Substitutions in a nanobody against a DUF904 domain-containing protein

The nanobody covered a mostly helical surface of a DUF904 domain-containing protein from Alcaligenaceae, where nonpolar side chains lay among threonines and acidic and basic residues. Every structure and outcome below was computed, and none was confirmed by experiment.

Target sequence: MQDNDYRRLIAQLQEVINDTVKTIDDFEARGMNGELQAEYEQLHAILQKATADQRRYQHALLESVRNQNREGEQGRTDPEI

Starting nanobody: QVQLVESGGGSVQAGGSLRLSCAASGSISGFFYLGWYRQAPGKQRELVAAILPFNIIKYADFVKGRFTISRDNAKNTVYLQMNSLKPEDTAVYYCKAEPSRGYGTDGEGDYWGQGTQVTVSS

Structure prediction before any mutation:
């Protein structure tokens, strides 16, 4: 997976997170937790998964950038020493 | 202000099918709750089916897989496909919409359609 694929997924997941938080807020403001408890729990599960997936992609992107920098540093290592 | 107009009601024999439509005068993509309700004479209005964001769908227990709710945001329309209809399904069917909270929006509360009659005969 290329770095730009990671960046795209992270941004898409941020939209999911924001939309899910807003939906949960709307749900709670209208007191729909009781009758629609299972649906409310589904919203929280979506939020938890999106957040966890985003963290994994953020870590993968940081590791990929770190490896690219390490390869660049190896190519620029001072040969006199 | 959004207006909702139901259509597709009518008379059908038991075991038949009908497809209800609910056309909105504005965009439905900003609504967090879209639902169908029904009311038979002398009875309380009851939920039939609802669709929430992320295609989370709830059906009333009496639906038992016979009905399907869906939406088409491009047409600003919500549908209820009703199969295997029973005389007990005879009622006025209402479309309901609840807007998501938005910046600069003063609208609150629920929007209801005027209803469409469904009659299922033996």
């Amino acid at each position: 997976m290329q770095d730009n694929d990671y960046r795209r997924l992270i941004a898409q997941l941020q939209e999911v997170i924001n939309d899910t938080v807003k939906t949960i807020d709307d749900f709670e403001a209208r007191g729909m937790n009781g009758e629609l408890q299972a649906e409310y729990e589904q919203l929280h599960a979506i939020l938890q998964k999106a957040t966890a997936d985003q963290r994994r992609y953020q870590h993968a992107l940081l590791e990929s950038v770190r490896n690219q920098n390490r390869e660049g540093e190896q190519g620029r290592t001072d040969p006199e020493i | 202000q959004v207006q909702l107009v139901e259509s597709g009601g009518g008379s059908v024999q038991a075991g038949g099918s009908l497809r209800l439509s609910c056309a909105a005068s504005g965009s439905i993509s900003g609504f967090f709750y879209l639902g169908w309700y029904r009311q038979a004479p002398g009875k309380q209005r009851e939920l039939v089916a609802a669709i929430l964001p992320f295609n989370i769908i709830k059906y009333a227990d009496f639906v038992k897989g016979r009905f399907t709710i869906s939406r088409d945001n491009a047409k600003n329309t919500v549908y209820l496909q009703m199969n295997s209809l029973k005389p007990e399904d005879t009622a006025v069917y209402y479309c309901k919409a609840e807007p998501s909270r938005g910046y600069g929006t003063d609208g609150e509360g629920d929007y209801w359609g005027q209803g469409t009659q469904v009659t299922v005969s033996s």

Numbering is sequential along each chain and follows no antibody scheme. At each step a script altered the parent sequence, meaning the best design up to that point.

1. F32H replaced the binder's Phe32 in CDR1, which rested against target Asp26, Phe27, Arg30 and Met32. In this variant, predicted recognition of the target was far poorer than in the parent sequence. No reliable binding pose emerged, but histidine was probably too small and polar to cover the Phe27 and Met32 patch.

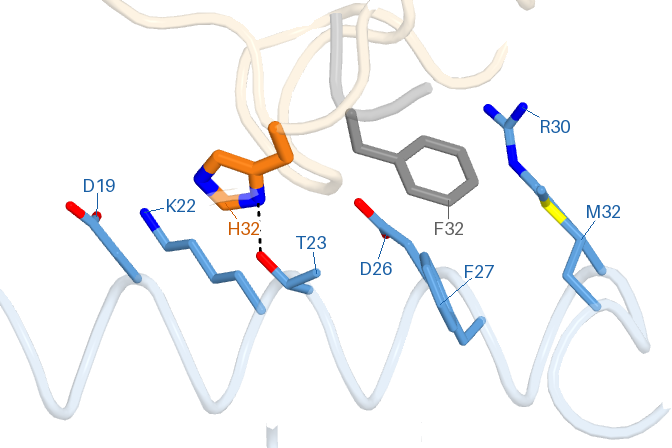
F32H is shown with the old side chain in gray, the new one in orange and target residues, including Asp26, Phe27, Arg30 and Met32, in blue. Each close-up shows one of several predicted models, with close polar atoms joined by dashes; the text goes by what most predictions agree on, which may be fewer bonds.

2. F32K exchanged the same ring, lying over target Phe27 and Met32, for lysine. The substitution was expected to weaken the complex and was dropped. The variant could not be placed with confidence. A flexible, charged chain presumably made a poor substitute for a flat nonpolar face.

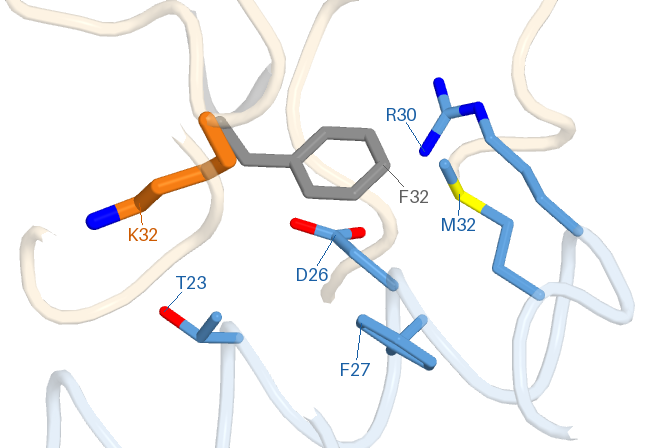
F32K is overlaid on the parent's pose beside target Asp26, Phe27, Arg30 and Met32.

3. L52N changed the binder's Leu52 in CDR2, which touched target Phe27. Due to this substitution, the modelled interaction was severely undermined, and the new contacts were uncertain. Asparagine is close to leucine in size, so the likely cost was putting a polar amide against an aromatic ring.

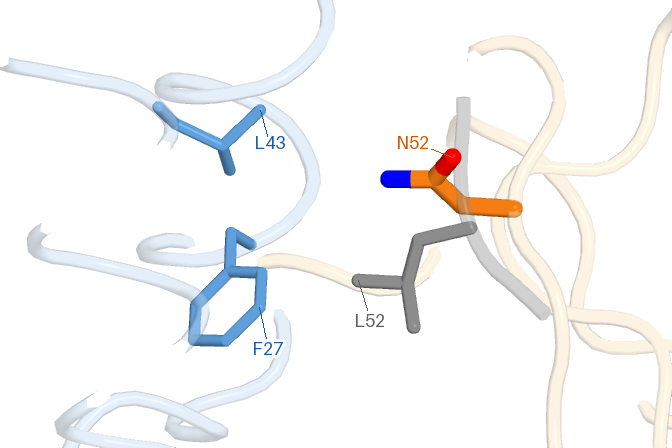
L52N is overlaid on the parent's pose near target Phe27 and Leu43.

4. I56N altered the binder's Ile56, a CDR2 residue nestled against target Glu39, Gln42 and Leu43. The complex was predicted to be far looser than with the parent sequence and had no dependable pose. Although two of those neighbours are polar, isoleucine probably used their carbon stems and Leu43 as a greasy surface.

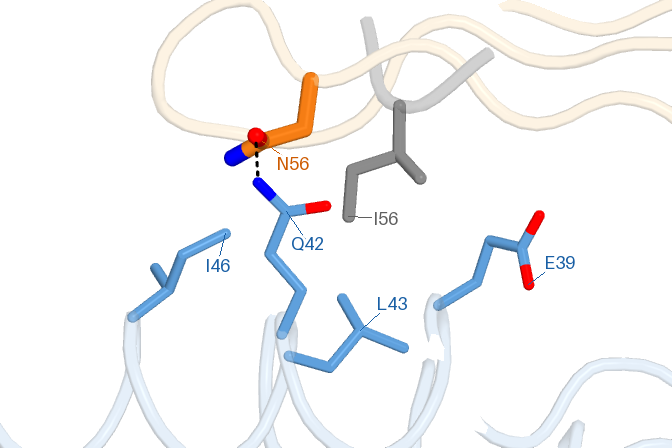
I56N is shown with target Glu39, Gln42, Leu43 and Ile46.

5. L52Y, F54L and S100E came together. The binder's Leu52 had touched target Phe27, its Phe54 had lain against Asp19, Thr20, Leu43 and Ile46, and its Ser100 in CDR3 had hydrogen-bonded to Asp26. Predicted recognition was poorer than in the parent sequence, with no trustworthy pose. Crowding at 52, a lost ring at 54 or repulsion from target Asp26 could each have contributed.

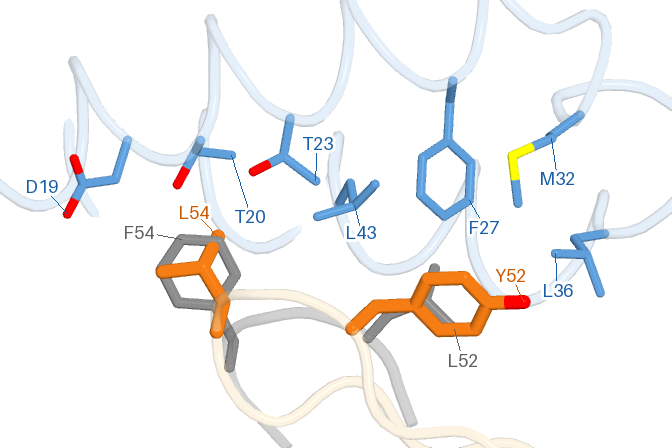
F54L and L52Y are shown with target Asp19, Thr20, Phe27 and Leu43.

6. R101S removed the binder's Arg101 in CDR3, which formed a salt bridge with target Asp26 and backbone hydrogen bonds with Lys22 and Asp26. It was expected to weaken the complex, so arginine stayed. The serine's contacts could not be established, but losing the charge pair was a plausible cause.

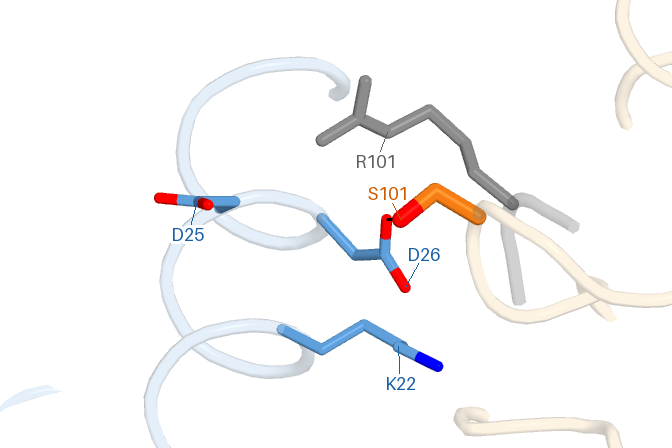
R101S is shown beside target Lys22, Asp25 and Asp26.

7. R101Y put tyrosine in place of the same arginine, next to target Lys22 and Asp26. The computed interaction was greatly undermined, leaving no convincing pose. Both a small and a large neutral residue had now fallen short, which suggested that this acidic spot preferred a positive charge.

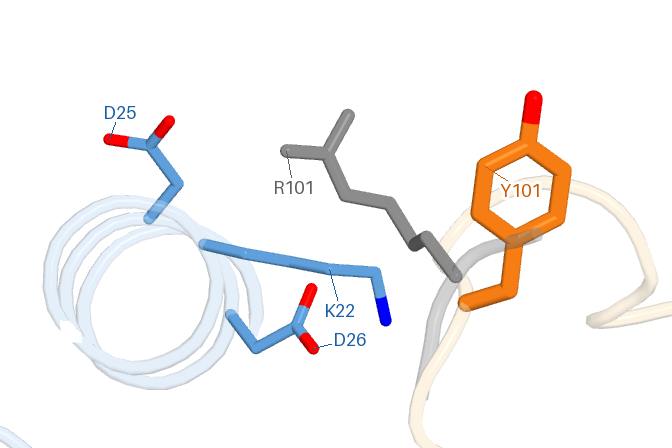
R101Y is shown beside target Lys22, Asp25 and Asp26.

8. F32Y, P99T and G102S changed the binder's ring over target Phe27 and two CDR3 residues: Pro99, which had a backbone hydrogen bond to target Arg30, and Gly102, which grazed target Lys22. The complex was predicted to be much looser than with the parent sequence, and its geometry was unresolved. An awkwardly buried hydroxyl or a reshaped loop might have been responsible, but the effects could not be separated.

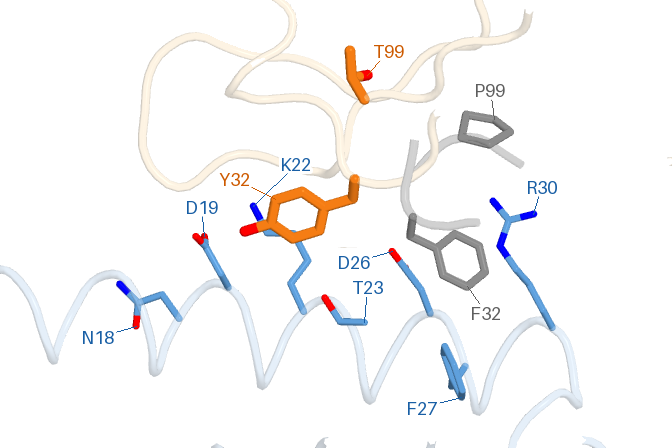
F32Y and P99T are shown with target Lys22, Thr23, Asp26, Phe27 and Arg30.

9. S100A removed the hydroxyl from the binder's Ser100, a hydrogen-bond partner of target Asp26. In this variant, predicted recognition was poorer than in the parent sequence. Alanine only brushed target Asp26 and Arg30, so the bond was apparently lost with little in return.

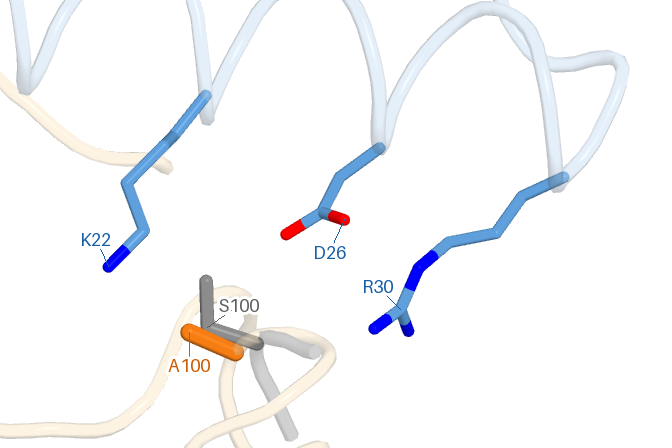
S100A is shown with target Lys22, Asp26 and Arg30.

10. F32W enlarged the binder's ring that lay against target Asp26, Phe27, Arg30 and Met32. It was expected to strengthen the complex, and the variant became the parent sequence. Trp32 kept those partners except Met32, which the binder's Tyr33 also stopped touching, while the binder's Lys58 gained a hydrogen bond to the backbone of target Glu35. The broader ring probably covered this surface better, though the shifts elsewhere may have mattered too.

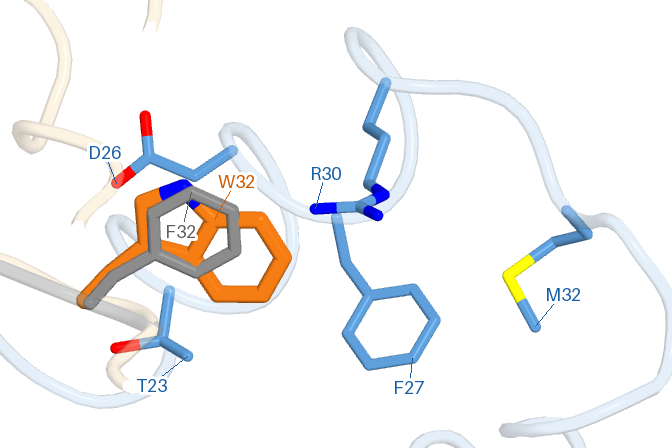
F32W is shown with target Thr23, Asp26, Phe27, Arg30 and Met32.

11. W32L swapped the new tryptophan, in contact with target Asp26, Phe27 and Arg30, for leucine. Due to this substitution, the modelled interaction was badly undermined, and no clear pose remained. Hydrophobicity alone seemed insufficient at a position that favored a broad aromatic face.

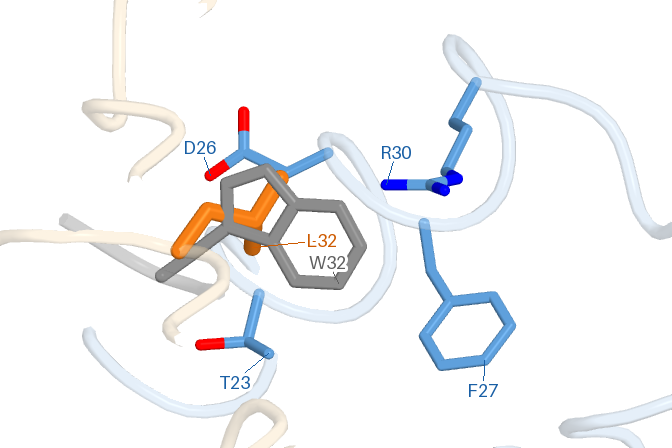
W32L is overlaid on the parent's pose beside target Asp26, Phe27 and Arg30.

12. L52T shortened the binder's leucine that reached target Phe27. The complex was predicted to be far looser than with the parent sequence. Threonine's contacts were uncertain, but taken with L52N, the result suggested a need for both reach and nonpolar character.

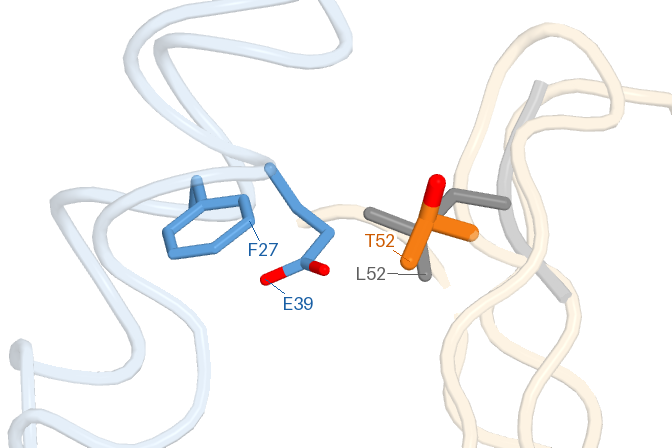
L52T is overlaid on the parent's pose near target Phe27 and Glu39.

13. Y103S trimmed the binder's Tyr103, a CDR3 residue with no consistent target contact. Predicted recognition was about equal to that of the parent sequence, which was retained. Serine made no lasting contact either, which probably explained the tolerance.

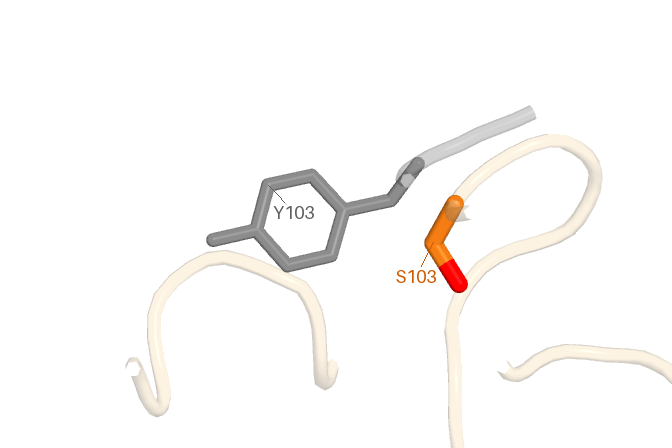
Y103S is shown with no target residue near enough to draw.

14. Y33R replaced the binder's Tyr33 in CDR1, which leaned on target Leu36. It was expected to weaken the complex greatly, and the variant had no reliable placement. A charged group was likely a poor match for that nonpolar neighbour.

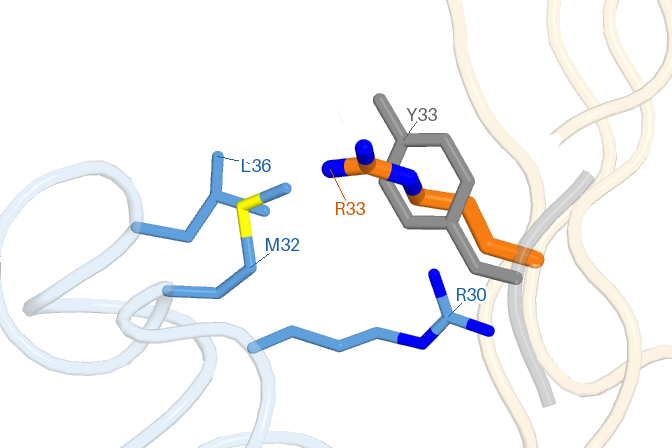
Y33R is shown with target Arg30, Met32 and Leu36.

15. P53V changed the binder's Pro53 in CDR2, which sat against target Thr23. The computed interaction was sharply undermined, with no credible pose to inspect. Since valine is also nonpolar, proline's compact ring or its restraint of the loop may have been what counted.

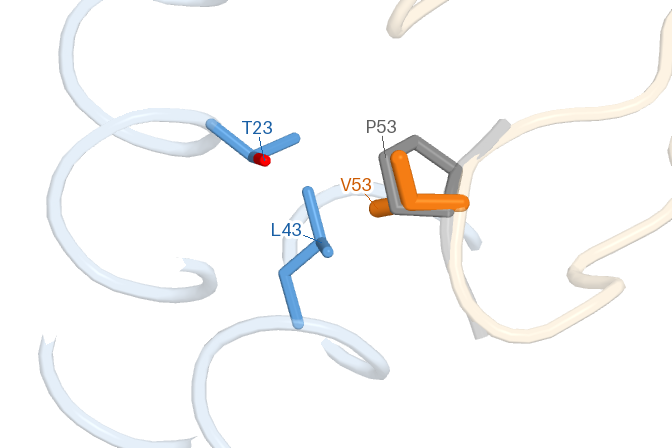
P53V is shown with target Thr23 and Leu43.

16. P53R, I57M and S100M were combined. The binder's Pro53 had met target Thr23, its Ile57 had skimmed Glu39, and its Ser100 had hydrogen-bonded to Asp26. The complex was predicted to be far looser than with the parent sequence. Yet Arg53 formed a salt bridge with target Asp19, Met57 still skimmed Glu39, and Met100 lay against Lys22. The binder's Trp32 and Tyr33 also picked up target Met32, and its Arg101 settled against Asp26, while its Lys58 lost the bond to Glu35. These contacts did not readily explain so large a drop, though the missing proline and hydrogen bonds may have outweighed the gains.

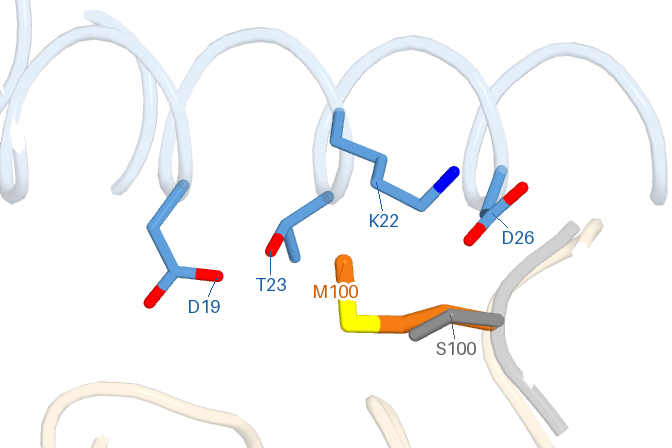
S100M is shown with target Asp19, Lys22, Thr23 and Asp26.

17. E98I replaced the binder's Glu98 in CDR3, which had formed a salt bridge with target Arg30 at the start but by now hardly reached it. Predicted recognition improved over the parent sequence, and the substitution was carried forward. Ile98 pressed against target Arg30 and Met32. An underused charge had probably been traded for useful nonpolar contact, which the carbon stem of an arginine can also offer.

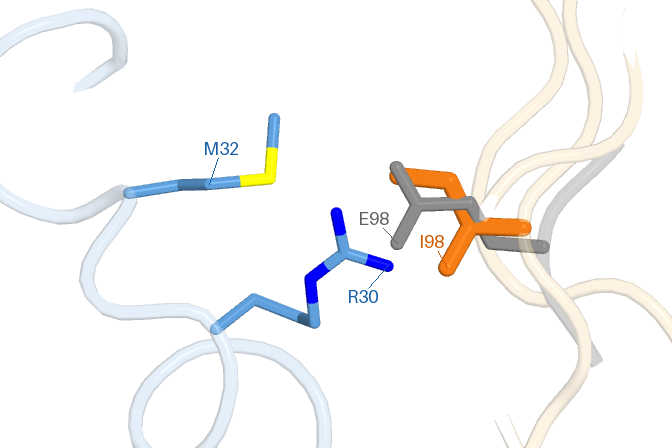
E98I is shown with target Arg30 and Met32.

18. Y33F, F54Y and S100R arrived together. The binder's Tyr33 then touched target Met32 and Leu36, its Phe54 lay against Asp19, Thr20, Leu43 and Ile46, and its Ser100 hydrogen-bonded to Asp26. The trio was expected to strengthen the complex and entered the parent sequence. Phe33 kept target Met32, Tyr54 contacted Val16, Leu43 and Ile46 and hydrogen-bonded to Thr20, and Arg100 formed a salt bridge with Asp19. Elsewhere, the binder's Trp32 traded target Arg30 for Thr23 and a hydrogen bond to Asp26, and its framework Leu47 reached Glu35. Its Lys96 no longer sat near the like-charged target Arg30, and its Arg101 lost a backbone hydrogen bond to Asp26. The new polar pairings plausibly helped, but no single substitution could be credited.

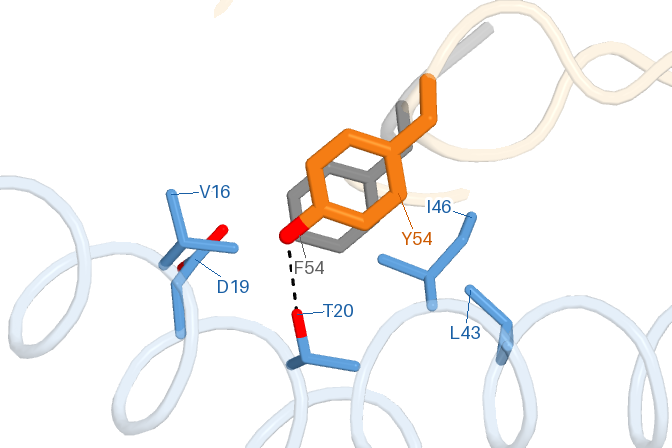
F54Y is shown with target Val16, Asp19, Thr20, Leu43 and Ile46.

19. Y54K replaced the binder's tyrosine that touched target Val16, Leu43 and Ile46 and bonded to Thr20. Due to this substitution, the modelled interaction was heavily undermined, so tyrosine stayed. Lys54 formed a salt bridge with target Asp19 and kept Ile46 but lost the other partners, and the binder's Trp32 lost its contact with Thr23 and its bond to Asp26. New contacts from binder Phe33, Leu52 and Arg100 to target Leu36, Glu39 and Lys22, respectively, did not compensate. The ring's fit was apparently worth more than an added charge pair.

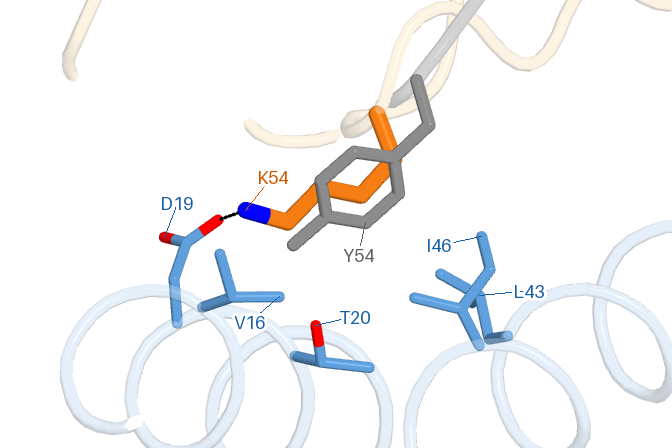
Y54K is shown with target Val16, Asp19, Thr20, Leu43 and Ile46.

The best design came from step 18 and carried F32W, Y33F, F54Y, E98I and S100R. Its predicted binding was far better than that of the starting nanobody, although confidence in the modelled interface was only moderate.

Final nanobody: QVQLVESGGGSVQAGGSLRLSCAASGSISGFWFLGWYRQAPGKQRELVAAILPYNIIKYADFVKGRFTISRDNAKNTVYLQMNSLKPEDTAVYYCKAIPRRGYGTDGEGDYWGQGTQVTVSS

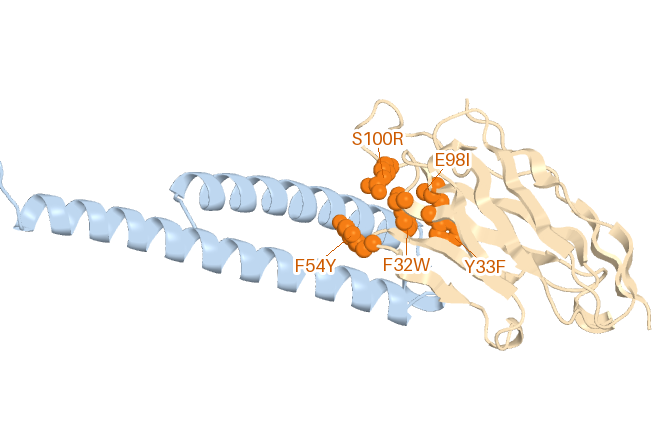
The whole final complex is shown with the target in pale blue, the binder in pale orange and the side chains that differ from the start as orange spheres.

The predictions favored a binder that covered the target's nonpolar patches with rings and aliphatic side chains. Around target Phe27 and Met32, that meant tryptophan at binder position 32, an aromatic residue at 33, leucine at 52 and isoleucine at 98. Toward target Leu43 and Ile46, it meant isoleucine at 56 and an aromatic residue at 54, with proline at 53 against target Thr23. Arginines at binder positions 100 and 101 faced the acidic Asp19 and Asp26 of the target, though the binder's Arg100, Phe33 and Tyr54 were supported only as a set.

The predictions disfavored smaller or charged residues at 32, short polar ones at 52 and 56, positive charges in place of the rings at 33 and 54, and removal of the binder's Pro53 or Arg101. They favored designs that added polar contacts while keeping this nonpolar core in place.